# Tuning an antibody Fv against rubredoxin

The target was rubredoxin from a Methanomicrobia archaeon: MNRYECLLCGEIYDPEMGDFEGAIEPGVPFEALPDDWCCPECGAPWQDFIELEDLATTTRRLLFDPALKSGVG

The starting Fv, numbered sequentially along each chain, was: VH: QVQLLQGGAGLLKPSETLSLTCAVYGGSVSDYKWSWIRQPPGKGLEWIGEIDLDETPYYNPSLESRISISVDTSKNQVFLRVRFVTAADTAVYFCSGLYFDDEEAELYNIWGQGTMVTVSS VL: DIVMTQSPLSLPVTPGEPASISCRSSQSLLTSEGFYILVWYLQKPGQAPHLLIYLNSIRASGVPGRFSGSGSGTDFTLKISRVEVEDVGVYYCMQQLQFPYTFGQGTKLEIK

All structures and binding outcomes here were predicted by a model, and none was measured in an assay.

## The CDR3 loops and the target's two ends

Round 1 put tryptophan in place of light Phe99, in CDR-L3. Against the target, this form was predicted to perform about on a par with the starting design. Both rings lay against target Pro66 and Lys69, and the backbone hydrogen bond to Lys69 survived. The larger ring also reached target Ser70, to no evident benefit, so phenylalanine stayed.

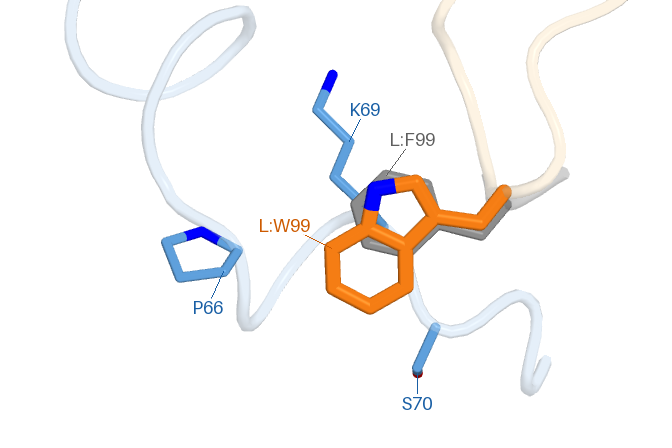
Tryptophan (orange) in place of light Phe99 (gray), with target Pro66, Lys69 and Ser70 (blue). The close-ups each come from a single predicted structure, whose polar contacts are dashed; some don't hold up in repeat predictions, and the text doesn't count them.

Round 2 put asparagine in place of heavy Glu104, in CDR-H3. Engagement was predicted to be enhanced, and this became the running best. Glutamate had only grazed target Arg3, and asparagine brushed Arg3, Glu5 and Leu52. Nearby, heavy Phe100 gained packing against target Arg60, and heavy Ala105 against target Ala56. The shorter, neutral side chain may have let the loop settle closer.

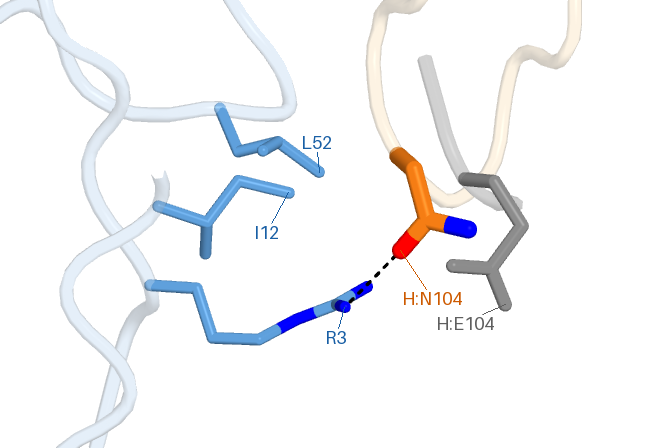
Asparagine in place of heavy Glu104, with target Arg3, Ile12 and Leu52.

Round 3 combined valine in place of heavy Tyr58 (CDR-H2) with tyrosine in place of light Gln96 and tryptophan in place of light Tyr101 (both CDR-L3). Against the running best, the variant lost on predicted affinity. Valine fell short of target Pro66, where the old ring had rested. Light Tyr96 traded a backbone hydrogen bond to target Lys69 for contact with Leu63, while the tryptophan stayed on Lys69. Either loss could have mattered.

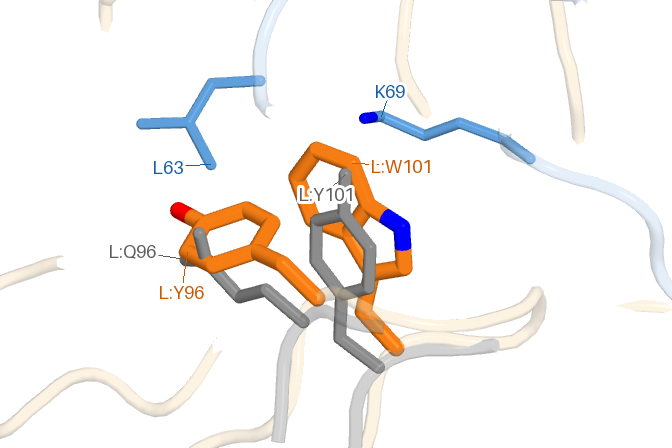
Tyrosine and tryptophan in place of light Gln96 and Tyr101, with target Leu63 and Lys69.

Round 4 tried threonine in place of heavy Asn104 and proline in place of light Leu97 (CDR-L3). This form was predicted to perform worse than the running best. Threonine made no lasting contact. With proline present, CDR-L3's backbone pairing slid from target Lys69 to Ser70, and heavy Lys33 ended up near target Lys69, where the positive charges may have repelled.

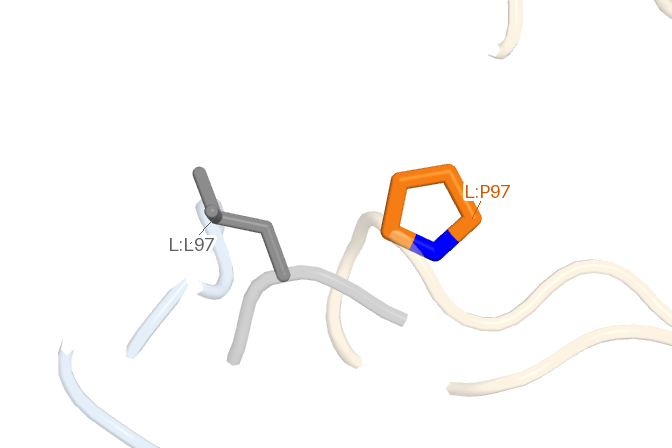
Proline in place of light Leu97.

## Along the target's helix and neighboring loop

Round 5 put leucine in place of heavy Asp102 (CDR-H3), aspartate in place of light Phe35 (CDR-L1) and alanine in place of light Ser57 (CDR-L2). Modelled engagement was impaired. Leucine lay against target Ala56 and Arg60 but could not keep the salt bridge to that arginine. The new aspartate held target Leu62 while losing the ring's contacts with Leu7 and Thr58, and its charge plausibly suited this greasy patch poorly. Alanine gave up a faint touch on target Leu7 and Leu8.

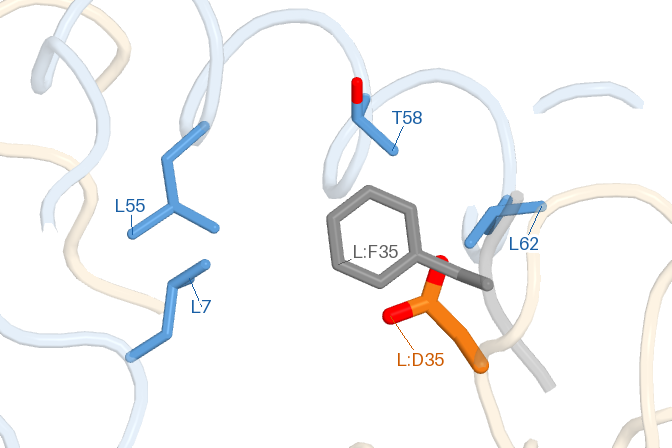
Aspartate in place of light Phe35, with target Leu7, Leu55, Thr58 and Leu62.

Round 6 tested threonine in place of heavy Ala105, in CDR-H3. The variant lost to the running best on computed affinity. Alanine had nestled against target Leu52, Leu55 and Ala56, whereas threonine only skimmed Leu52 and Ala56. Heavy Phe100 also lost its backbone hydrogen bond to target Arg60, suggesting that the branched side chain disturbed the loop's fit.

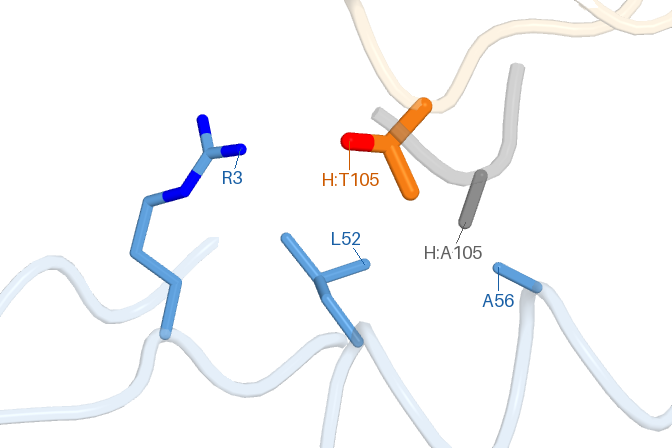
Threonine in place of heavy Ala105, with target Arg3, Leu52 and Ala56 and the old binder overlaid on the new pose.

Round 7 brought arginine in place of light Ser57 and tyrosine in place of light Leu97. This form was predicted to perform better than the running best, and both mutations were kept. Where serine had hardly reached the target, arginine lay along Leu7 and formed a salt bridge with Asp48. Tyrosine, like leucine, only brushed target Leu68 and Lys69. The contacts pointed toward arginine, but neither mutation was tested alone.

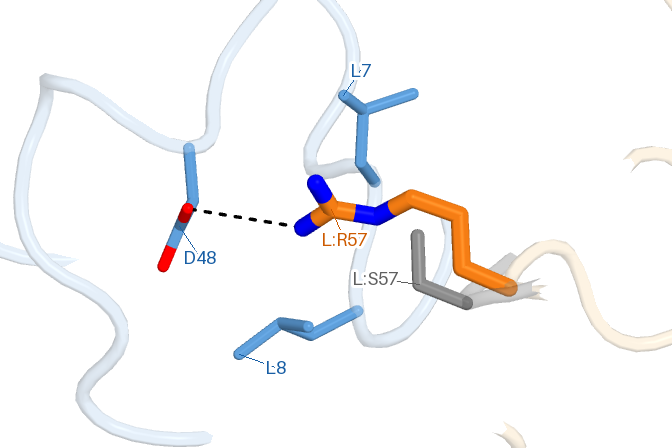
Arginine in place of light Ser57, with target Leu7, Leu8 and Asp48.

Round 8 put phenylalanine in place of heavy Leu107 (CDR-H3) and isoleucine in place of light Arg59 (CDR-L2). Engagement was predicted to be severely impaired. The ring kept target Leu63 and Phe64 and added Thr59 and Arg60, but it may have crowded its neighbors: heavy Phe100 lost its hydrogen bond to target Arg60, and heavy Ala105 left target Leu55. Isoleucine, meanwhile, could not replace arginine's hydrogen bond to the backbone of target Leu8.

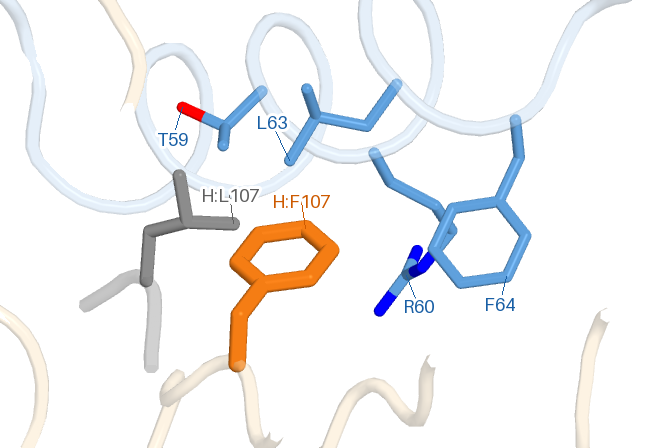
Phenylalanine in place of heavy Leu107, with target Thr59, Arg60, Leu63 and Phe64.

Round 9 tried leucine in place of heavy Phe100, in CDR-H3. The variant won on predicted affinity and became the running best. Leucine kept the ring's contacts with target Ala56, Thr59, Arg60 and Phe64, including the backbone hydrogen bond. Light Glu33 gained target Leu62, while light Leu55 lost target Thr59. The smaller side chain may have fitted more easily, though the contacts did not explain the gain.

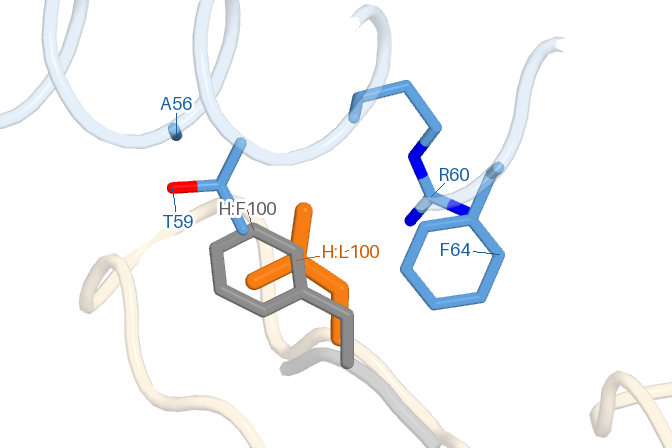
Leucine in place of heavy Phe100, with target Ala56, Thr59, Arg60 and Phe64.

Round 10 combined threonine in place of heavy Ala105, proline in place of light Phe35 and histidine in place of light Tyr101. This form was predicted to perform far worse than the running best. Threonine kept alanine's contacts this time, but heavy Glu103 and Asn104 lost their hydrogen bonds to target Arg3, again hinting at a disturbed loop. Proline touched target Leu7 and Leu62 instead of Ile50 and Thr58, and histidine remained on Lys69.

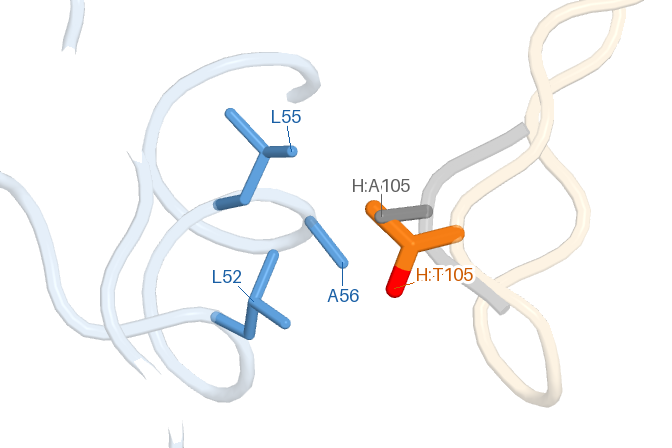
Threonine in place of heavy Ala105, with target Leu52, Leu55 and Ala56 and the old binder overlaid on the new pose.

## From target Arg61 to Lys69

Round 11 put serine in place of light Thr31 (CDR-L1), glycine in place of light Asn56 (CDR-L2) and arginine in place of light Gln96. Modelled engagement was enhanced, and all three were carried forward. Arginine kept the backbone hydrogen bond to target Lys69 and laid its long side chain against Leu63. Serine stayed on target Leu62, and light position 56 still made no stable contact. Light Ser32 also gained a hydrogen bond to target Arg61, and heavy Asp52 met target Pro66 as light Phe99 left it. No single mutation could be credited.

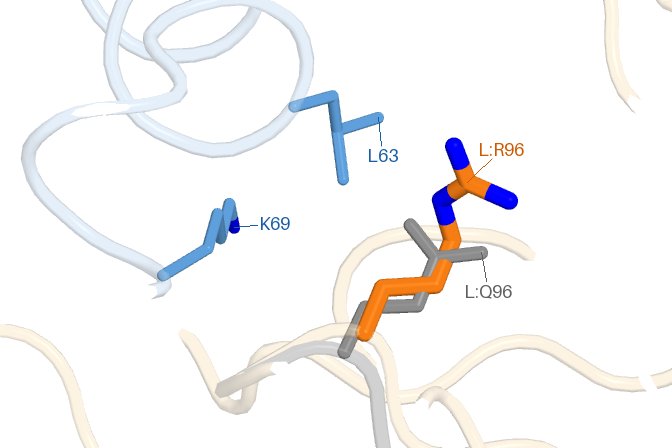
Arginine in place of light Gln96, with target Leu63 and Lys69.

Round 12 tried tryptophan in place of light Ser31 and serine in place of light Leu55 (CDR-L2). Against the running best, the variant lost heavily on predicted affinity. Leucine had covered target Thr59, Leu62 and Leu63, but the small, polar serine scarcely reached Leu62. Tryptophan kept target Leu62 and added Leu68, yet light Ser32 and Glu33 lost their hydrogen bond and salt bridge to target Arg61, perhaps displaced by its bulk.

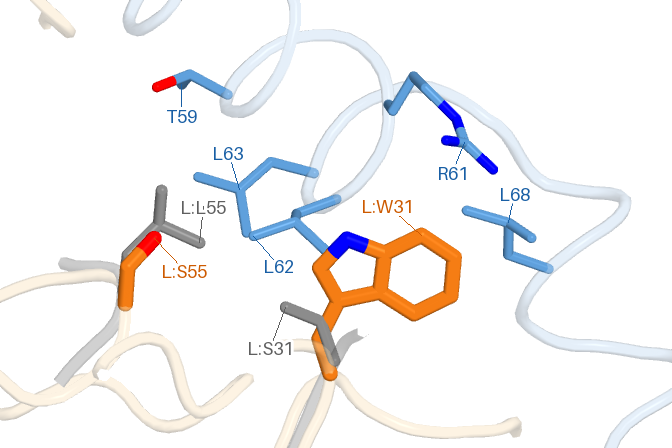
Tryptophan and serine in place of light Ser31 and Leu55, with target Thr59, Arg61, Leu62, Leu63 and Leu68.

Round 13 put asparagine in place of heavy Asp52, in CDR-H2. Engagement was predicted to be roughly preserved, and aspartate stayed. Both similarly shaped side chains rested on target Pro66, so charge seemed to matter little here.

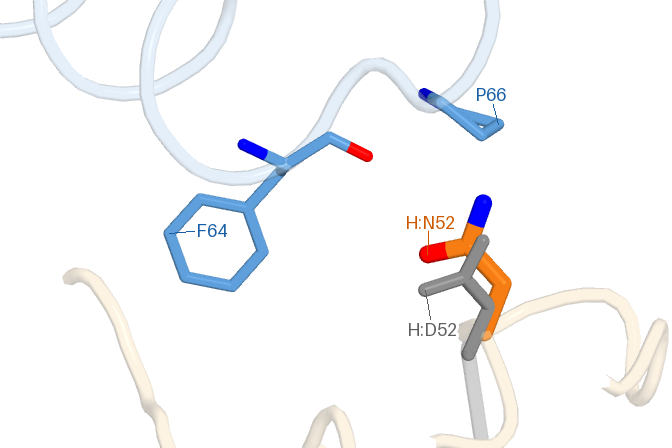
Asparagine in place of heavy Asp52, with target Phe64 and Pro66.

## The patch at target Leu7, Ile50 and Thr58

Round 14 combined glutamate in place of heavy Asn104, isoleucine in place of heavy Leu107 and leucine in place of light Phe35. This form was predicted to perform far worse than the running best. Glutamate turned a hydrogen bond with target Arg3 into a salt bridge, and isoleucine added target Thr59 to Leu63 and Phe64. However, the new leucine only grazed target Thr58 and Leu62, where the ring had spanned Leu7, Ile50 and Thr58. That loss may have contributed, as may undoing round 2.

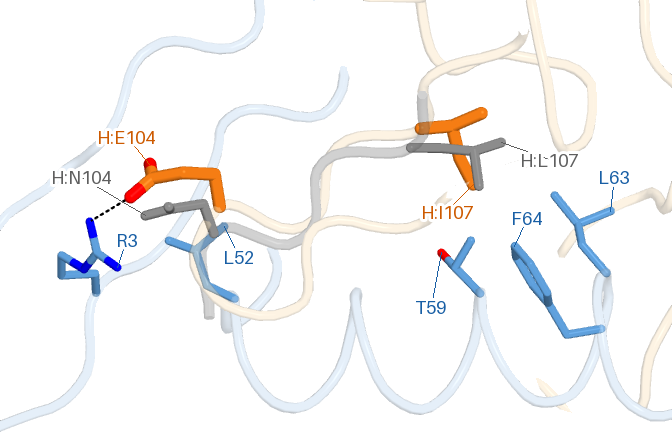
Glutamate and isoleucine in place of heavy Asn104 and Leu107, with target Arg3, Leu52, Thr59, Leu63 and Phe64.

Round 15 put tryptophan in place of light Ser32 (CDR-L1), methionine in place of light Phe35 and glutamate in place of light Arg96. Computed engagement was impaired. Tryptophan lost the hydrogen bond to target Arg61, and the flexible methionine left phenylalanine's patch for target Leu62. Glutamate retained the backbone hydrogen bond to target Lys69 but no longer leaned on Leu63.

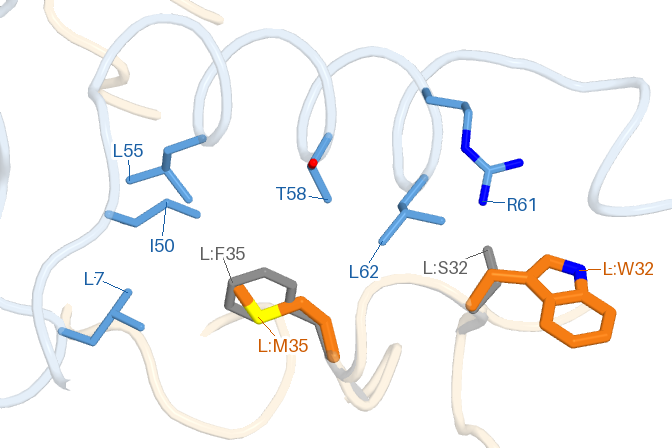
Tryptophan and methionine in place of light Ser32 and Phe35, with target Leu7, Ile50, Thr58, Arg61 and Leu62.

Round 16 tried proline in place of light Ser32, tyrosine in place of light Phe35 and leucine in place of light Tyr54, in the framework. The variant lost to the running best on predicted affinity by a wide margin. Proline, lacking serine's hydroxyl, dropped the hydrogen bond to target Arg61. The new tyrosine kept target Thr58 but exchanged Leu7 and Ile50 for Leu62. Light position 54 only skimmed target Thr59 and Leu63, before and after.

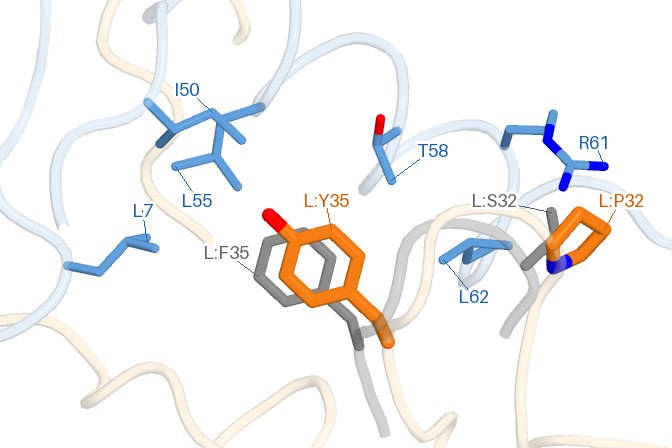
Proline and tyrosine in place of light Ser32 and Phe35, with target Leu7, Ile50, Thr58, Arg61 and Leu62.

## The whole interface

The overall best came from round 11, carrying heavy Leu100 and Asn104 with light Ser31, Gly56, Arg57, Arg96 and Tyr97. It was predicted to bind far better than the start, through a confidently modelled interface.

Its sequence was: VH: QVQLLQGGAGLLKPSETLSLTCAVYGGSVSDYKWSWIRQPPGKGLEWIGEIDLDETPYYNPSLESRISISVDTSKNQVFLRVRFVTAADTAVYFCSGLYLDDENAELYNIWGQGTMVTVSS VL: DIVMTQSPLSLPVTPGEPASISCRSSQSLLSSEGFYILVWYLQKPGQAPHLLIYLGRIRASGVPGRFSGSGSGTDFTLKISRVEVEDVGVYYCMQRYQFPYTFGQGTKLEIK

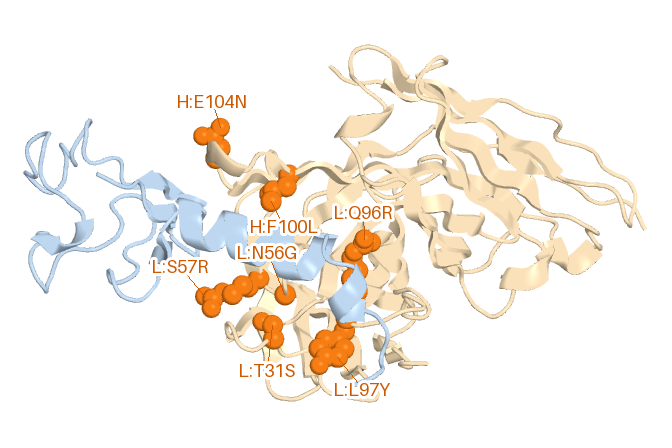
The final complex, with the target pale blue, the binder pale orange and the mutated side chains as orange spheres.

The predictions favored close hydrophobic packing along the target's helical stretch. Heavy Leu98, Leu100 and Leu107 gathered around target Phe64, light Ile37 and Leu55 covered target Leu62, and the small heavy Ala105 fitted beside target Ala56. Light Phe35 spanned target Leu7, Ile50 and Thr58, while the rings of heavy Tyr58 and light Phe99 and Tyr101 met target Pro66 or Lys69.

Around that core, the favored design offered polar partners: heavy Asp102 for target Arg60, light Ser32 and Glu33 for target Arg61, and a neutral heavy Asn104 for target Arg3. Long arginines at light 57, 59 and 96 reached target Leu7, Cys9 and Leu63, respectively.

The predictions argued most directly against branched bulk at heavy 105. Replacing light Phe35, shrinking light Leu55, enlarging heavy Leu107 and adding proline to the light loops also looked unfavorable, though these were tried only alongside other mutations. Extra contacts often failed to help when existing packing or hydrogen bonds were lost.